# A nanobody interface with a DUF2591 domain-containing protein

Target, a DUF2591 domain-containing protein from Pseudomonadota: MKSVNTRDLVGAALDWAVAMCEGLEPTITEGRRIWIGSKRPFDPSVSWADAGPIIAREAIGIRRHAGSHLWFAMRSADMGNGQTVDWAEHTVSGGKRYGGHSYQVHKRQQRFDGHTALIAAMRCWVGTKLGPTVEVPAVLI

Starting nanobody, numbered sequentially rather than by an antibody scheme: QVQLQESGGGLVQAGGSLRLSCAASGSISDFVYAGWYRQAPGKQREFVAISYIKKLDYAGSVKGRFTISRDNAKNTVYLQMNSLEPEDTAVYYCNVRKDGVQYWGQGTQVTVSA

Predicted complex (target, then binder):
């Protein structure tokens, strides 16, 4: 496994991460394509058939920037809140210990972008479930 | 908000076994991801074992010796550590992820003596 930023996910790595968020059992084929069991490919980063049910269920809003090749996505539940939840990861490193109890303040970003509508939308879903980083198989990077 | 409490660390001789527990406040069935990490003195925190809902993976150095598991009824994630080696000496951390937020425990010390 390799830790990657959710905002950098693309292709099979993004498809795999979405499968994990959906509670599926993906396998990686020789073409670095994600399959669900032996039955079908699963590539929501490029397939509306795979992505559409997720987008509809989670009410993911998608918009293209005027005058730009970029798309962005945000869940409708996150629209109109007017606030970004600040978050920070506190780690124990260099012999420092976090004493007695543990909590983390996390900056939650609600808007995700991508070169396609589906990339933006699927990054949005992965970020919503797993946060700013994700563990993915190193072979997909 | 989720709080994690690790337990089960301690001092053990090489070849021995320990079972780490990570008890979570809140339902573990909501966690897409649970994992164990470790940090030895002077080193960066490293991946040990991870559990997505239906998929497990391990660091190469612990594969076949360590087993991650979940008990949803007890709201607990486990790490069974067998055939322990001095190189396994570290502070072990539990990590879970819920609703885009990543939670870490305070850590439990594991010391493996020769």
């Amino acid at each position: 496994m390799k830790s990657v930023n959710t905002r950098d996910l693309v292709g099979a790595a993004l498809d795999w991460a979405v499968a994990m968020c959906e509670g599926l059992e993906p396998t990686i084929t020789e073409g670095r394509r994600i399959w669900i069991g032996s039955k079908r490919p699963f590539d929501p980063s490029v397939s509306w058939a795979d992505a559409g049910p997720i987008i509809a269920r989670e009410a993911i809003g998608i918009r293209r920037h005027a005058g730009s090749h970029l798309w962005f996505a945000m869940r409708s539940a996150d629209m109109g809140n007017g606030q970004t939840v600040d978050w920070a990861e506190h780690t124990v490193s260099g012999g420092k210990r976090y004493g007695g109890h543990s909590y983390q303040v996390h900056k939650r970003q609600q808007r995700f972008d991508g070169h396609t509508a589906l990339i933006a939308a699927m990054r949005c879903w992965v970020g919503t479930k797993l946060g700013p980083t994700v563990e993915v198989p190193a072979v997909l990077i | 908000q989720v709080q994690l409490q690790e337990s089960g660390g301690g001092l053990v001789q090489a070849g021995g076994s320990l079972r780490l527990s990570c008890a979570a406040s809140g339902s573990i069935s909501d966690f897409v991801y649970a994992g164990w990490y470790r940090q030895a003195p002077g080193k960066q925190r490293e991946f040990v074992a991870i559990s997505y809902i239906k998929k497990l993976d391990y660091a190469g150095s612990v594969k076949g010796r360590f087993t991650i598991s979940r008990d949803n009824a007890k709201n607990t994630v486990y790490l069974q550590m067998n055939s322990l080696e001095p190189e396994d000496t570290a502070v072990y951390y539990c990590n879970v992820r819920k609703d885009g937020v990543q939670y870490w425990g305070q850590g439990t010390q594991v010391t493996v003596s020769a």

All structures and effects on binding came from computational prediction, and none was measured.

## CDR2 and the target's Trp16–Met20 helix

The first step mutated binder Lys55 to Phe. Once this was done, the nanobody was predicted to grip the target more tightly than the starting design. Lysine had rested against target Met20 alone, whereas phenylalanine, in a shifted pose, also reached Met1 and Trp16. An aromatic ring probably suited these nonpolar neighbours better than a charged chain. This variant became the template, the best design so far and the base for further mutations.

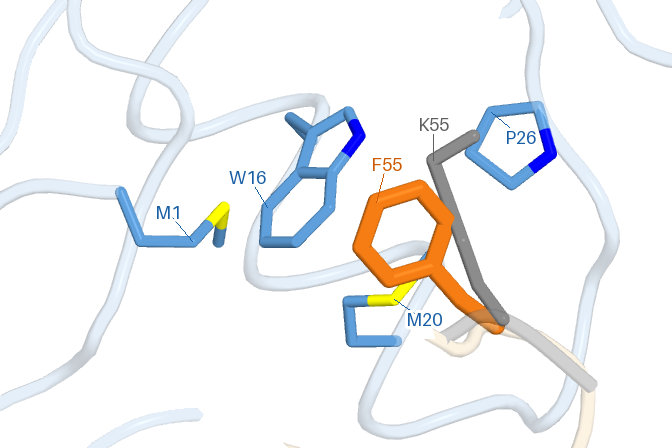
Binder Lys55 to Phe, with the old side chain gray, the new one orange, and target Met1, Trp16, Met20 and Pro26 blue. These views use one predicted model apiece and draw its polar contacts as dashes; the text follows the consensus of the predictions, so the two can differ.

When Tyr52 to Gly was introduced into the template, predicted binding weakened, and the mutation was dropped. Tyrosine had lain against target Trp16, Met20 and Leu130 and hydrogen-bonded to the Glu135 backbone; glycine only grazed Met20. Binder Tyr33 gained contacts with target Met20, Leu130 and Val134, perhaps partly filling the gap, while binder Gln102 lost its hydrogen bond to the Leu130 backbone.

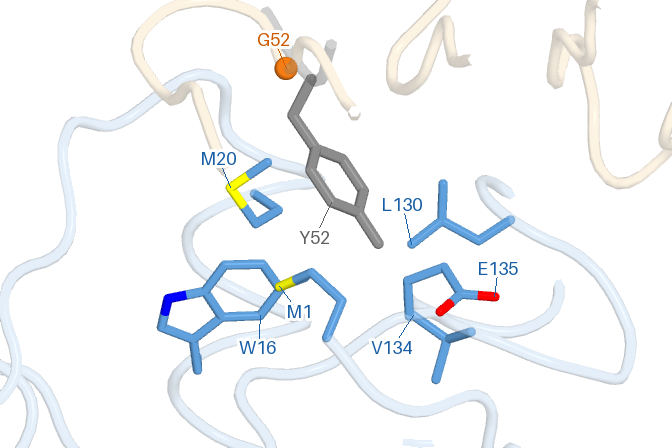
Binder Tyr52 to Gly, with target Trp16, Met20, Leu130 and Glu135.

## CDR3 and CDR2 around target Leu130 and Glu135

With binder Arg97 mutated to Ile, modelled recognition of the target deteriorated sharply. This CDR3 arginine had leaned on target Leu130, hydrogen-bonded to the Thr133 backbone and formed a salt bridge with Glu135. Isoleucine's side chain could supply neither polar interaction, a plausible cause, although the variant could not be placed reliably on the target. The template stood.

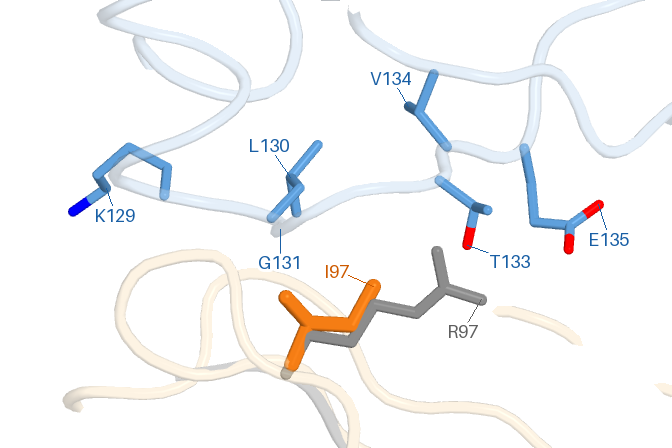
Binder Arg97 to Ile, overlaid on the earlier pose, with target Leu130, Thr133 and Glu135.

Once binder Tyr52 was changed to Glu, the expected grip was far looser than the template's, so tyrosine stayed. No dependable pose emerged. Glutamate would have removed the ring and brought a negative charge to the nonpolar patch of target Trp16, Met20 and Leu130, where shedding its water was probably costly.

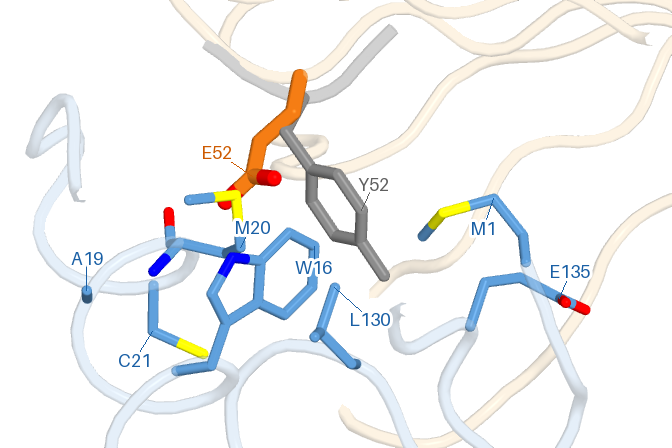
Binder Tyr52 to Glu, overlaid on the earlier pose, with target Trp16, Met20 and Leu130.

When Arg97 to Glu was tried in the template, computed binding was greatly weakened, and the variant was discarded. Its position on the target was uncertain, but reversing the charge presumably turned attraction to target Glu135 into repulsion.

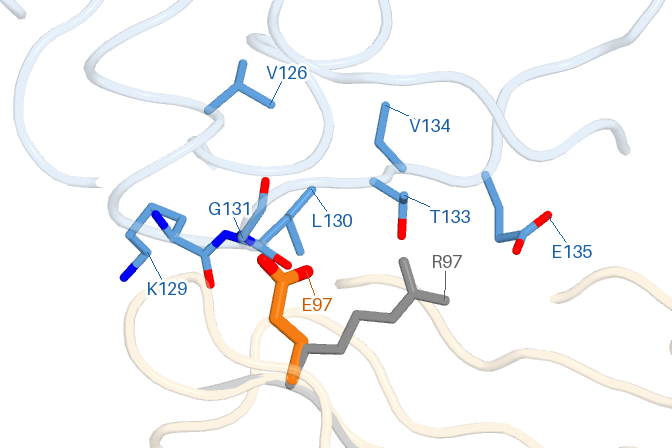
Binder Arg97 to Glu, superimposed on the earlier pose, with target Leu130, Thr133 and Glu135.

After the binder mutation Arg97 to Tyr, predicted recognition fell steeply, and arginine was retained. The prediction gave no trustworthy arrangement of the two proteins. A ring could in principle have covered target Leu130, but it offered no positive charge for Glu135, suggesting that bulk and a hydroxyl were insufficient here.

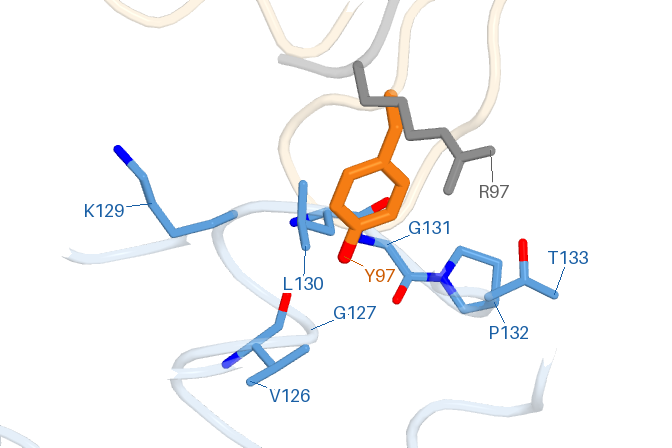
Binder Arg97 to Tyr, overlaid on the earlier pose, with target Lys129, Leu130 and Thr133.

Once binder Arg97 was changed to Gly, the modelled grip was looser than the template's, and the mutation was set aside. Glycine made no lasting target contact. Binder Tyr33 traded target Glu135 for Leu130, while binder Ile50 and Lys54 picked up target Glu135 and Leu24, respectively. The loss was smaller than with isoleucine, glutamate or tyrosine, perhaps because a gap was easier to accommodate than a mismatched side chain.

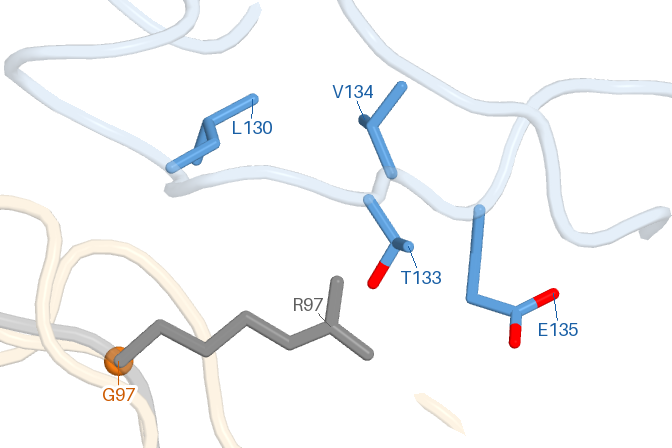
Binder Arg97 to Gly, with target Leu130, Thr133, Val134 and Glu135.

Introducing Tyr52 to Gln into the template greatly weakened predicted binding, so it was not kept. The pose was too doubtful to assign new contacts. Since glutamine is neutral, charge alone was unlikely to explain the earlier glutamate result: a polar chain in place of the ring seemed a poor match for target Trp16, Met20 and Leu130.

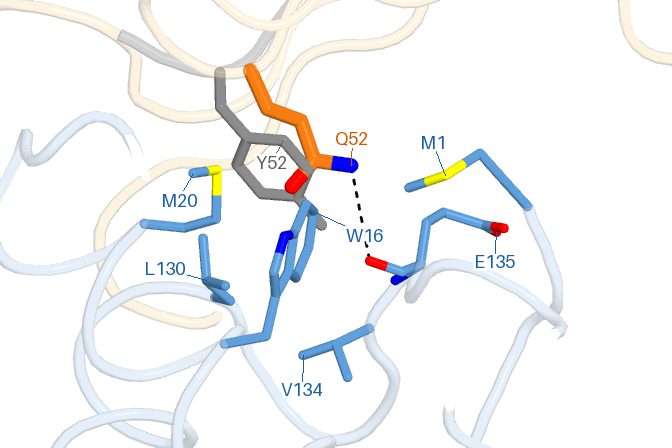
Binder Tyr52 to Gln, with target Trp16, Met20, Leu130 and Glu135.

With binder Arg97 mutated to Asp, computed recognition deteriorated severely, and the template was left as it was. No reliable pose was found. Aspartate lacked arginine's reach and its hydrogen-bond donors for the target's Thr133 backbone, and it probably repelled Glu135 as well.

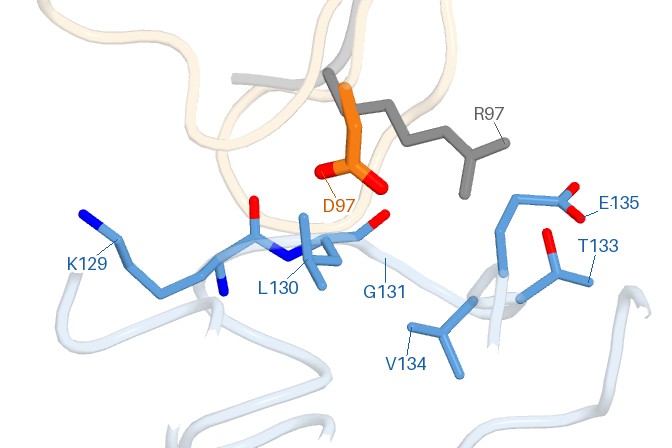
Binder Arg97 to Asp, superimposed on the earlier pose, with target Leu130, Thr133 and Glu135.

## The CDR loops around the target's Gly127–Leu130 helix

Once binder Gly100 was changed to Ser, the nanobody was expected to grip about as tightly as the template, which kept its glycine. The glycine backbone had hydrogen-bonded to the backbones of target Thr128 and Lys129; serine held only Thr128. New contacts from binder Val32 to target Cys21 and from binder Gln102 to target Pro132 may have offset that loss.

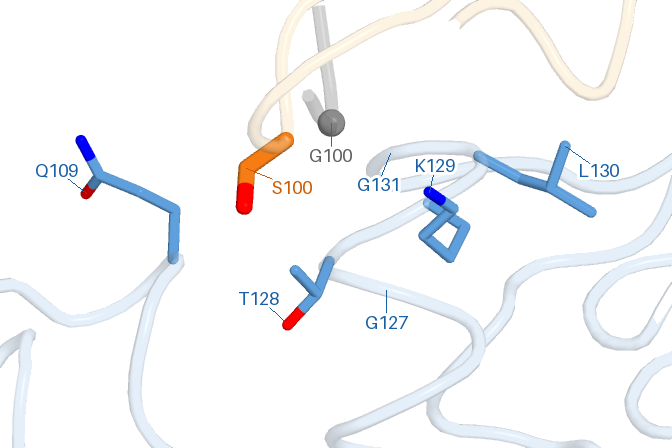
Binder Gly100 to Ser, with target Thr128, Lys129 and Leu130.

When Tyr33 to Phe was introduced into the binder's CDR1, predicted binding improved, and the variant became the template. Both rings lay against target Glu135, so the contacts did not explain the gain. One possibility was that the tyrosine hydroxyl had been partly buried without a good hydrogen-bond partner.

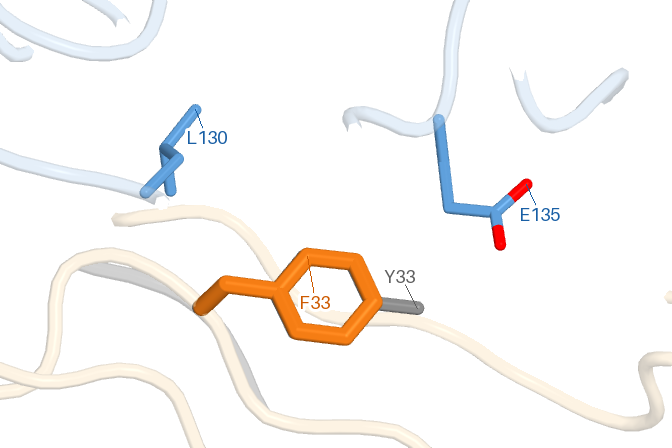
Binder Tyr33 to Phe, with target Leu130 and Glu135.

After the binder mutation Ile28 to Thr, modelled recognition continued essentially unaltered, and the mutation was not adopted. Neither residue at this CDR1 position touched the target consistently, which probably explained why a smaller, more polar side chain mattered little.

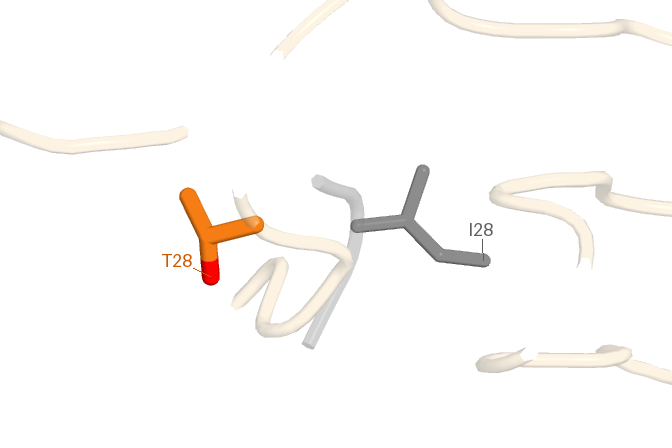
Binder Ile28 to Thr, with the old binder overlaid on the new pose and no target residue near enough to draw.

Once binder Tyr52 was changed to Arg, the predicted grip was much looser than the template's, and tyrosine remained. The variant had no convincing placement. Arginine was large and could donate hydrogen bonds, yet its charge presumably clashed with the nonpolar character of target Trp16, Met20 and Leu130. Acidic, neutral polar and basic replacements had now all fared badly here.

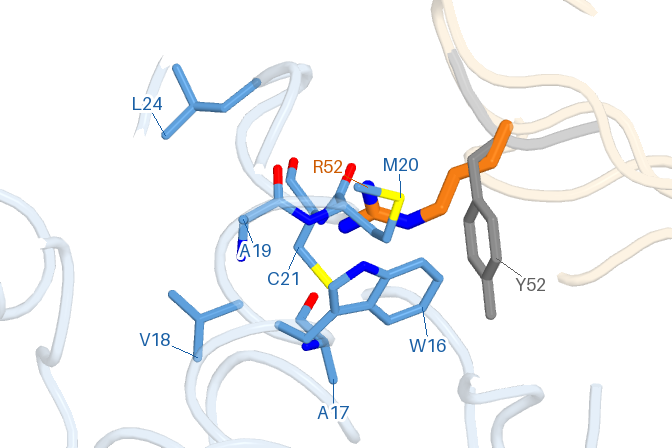
Binder Tyr52 to Arg, overlaid on the earlier pose, with target Trp16, Met20 and Cys21.

Introducing Gly100 to Lys into the template left computed binding essentially unchanged, so glycine stayed. Lysine kept the backbone hydrogen bond to target Thr128 and rested against that residue, but lost the bond to Lys129. It formed a salt bridge with target Asp78 while approaching the like-charged Arg75, and binder Gln102 gained contact with target Pro132. The gains and penalties may have cancelled.

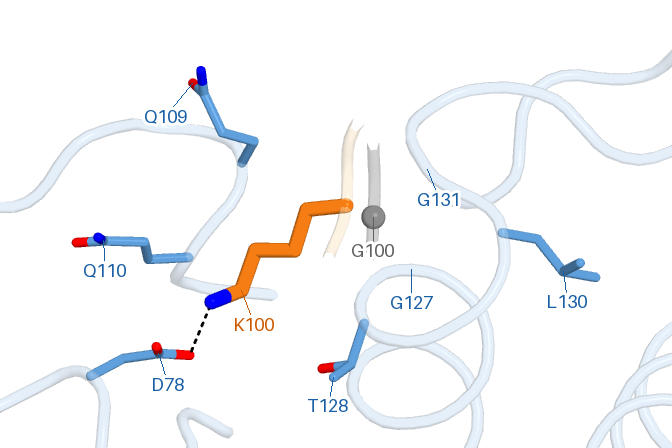
Binder Gly100 to Lys, with target Asp78, Gln109 and Thr128.

## The target's N terminus and the interface rim

With binder Phe55 mutated to Pro, predicted recognition deteriorated greatly, and phenylalanine was retained. Proline maintained none of the ring's contacts with target Met1, Trp16 and Met20, and its rigid backbone may also have reshaped CDR2. Binder Lys54 gained a salt bridge with target Glu25, and binder Leu56 met target Trp16, but these evidently did not compensate.

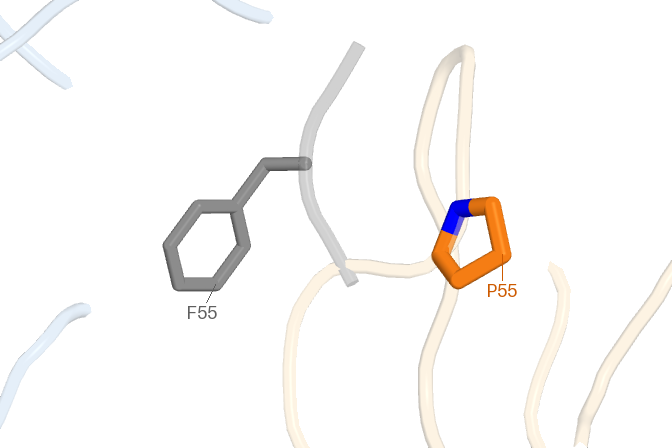
Binder Phe55 to Pro, with the old binder overlaid on the new pose and no target residue close enough to show.

The next step combined two binder mutations, Asp57 to Ala and Lys98 to Gln. Once both were made, the nanobody was predicted to grip more tightly than the template, which it replaced. Binder position 57 lay against target Met1 before and after, and position 98 still only brushed target Lys129. Binder Ile50 gained contact with target Glu135, and binder Gln102 with target Pro132. Alanine may have suited the methionine better, or glutamine may have eased repulsion from the target's lysine, but neither mutation was tested alone.

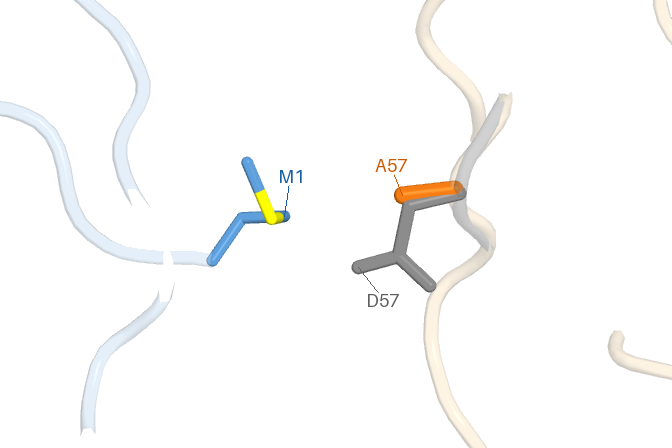
Binder Asp57 to Ala, with the old binder overlaid on the new pose, beside target Met1.

When Ile28 to Thr was introduced into this template, expected binding was about the same, and isoleucine was kept. As before, neither side chain made a persistent contact with the target.

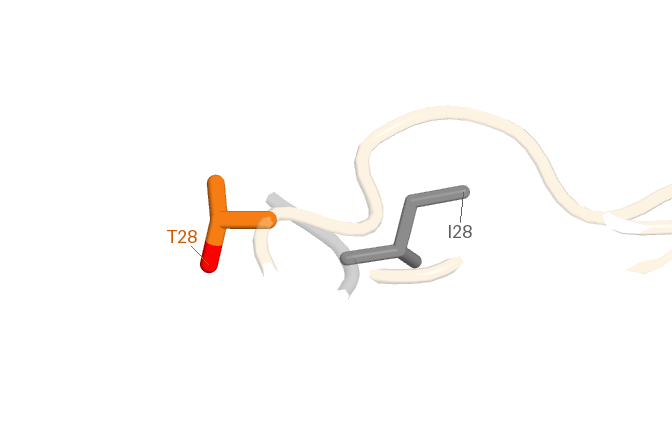
Binder Ile28 to Thr, with no target residue near enough to draw.

## The interface as a whole

The best design carried Tyr33 to Phe, Lys55 to Phe, Asp57 to Ala and Lys98 to Gln. It was predicted to bind far better than the starting nanobody, with a confidently modelled interface.

Final nanobody: QVQLQESGGGLVQAGGSLRLSCAASGSISDFVFAGWYRQAPGKQREFVAISYIKFLAYAGSVKGRFTISRDNAKNTVYLQMNSLEPEDTAVYYCNVRQDGVQYWGQGTQVTVSA

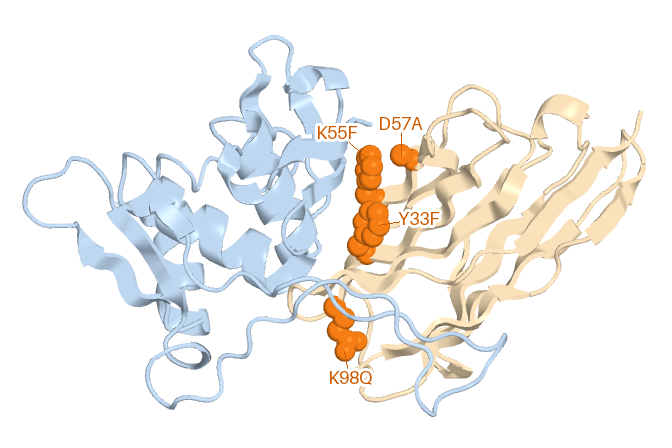
The final complex, with the target pale blue, the binder pale orange and the side chains that differ from the start as orange spheres.

The predictions favored aromatic side chains in CDR2: binder Tyr52 against target Trp16, Met20 and Leu130, with a hydrogen bond to the Glu135 backbone, and binder Phe55 against target Met1, Trp16 and Met20. They also favored arginine at binder position 97, pairing with target Glu135 and bonding to the Thr133 backbone.

Around this core, they preferred phenylalanine to tyrosine at binder position 33, and the uncharged Ala57 and Gln98 as a pair. Binder position 100 bonded through its backbone and tolerated serine or lysine, while threonine at 28 made little difference. Binder Tyr37 hydrogen-bonded to target Glu135, and binder Gln102 to target Leu130 and Thr133, though neither was varied. The binder changes to avoid, by these predictions, were glycine or flexible polar and charged chains at 52, proline at 55, and acidic, nonpolar, aromatic or glycine replacements for Arg97.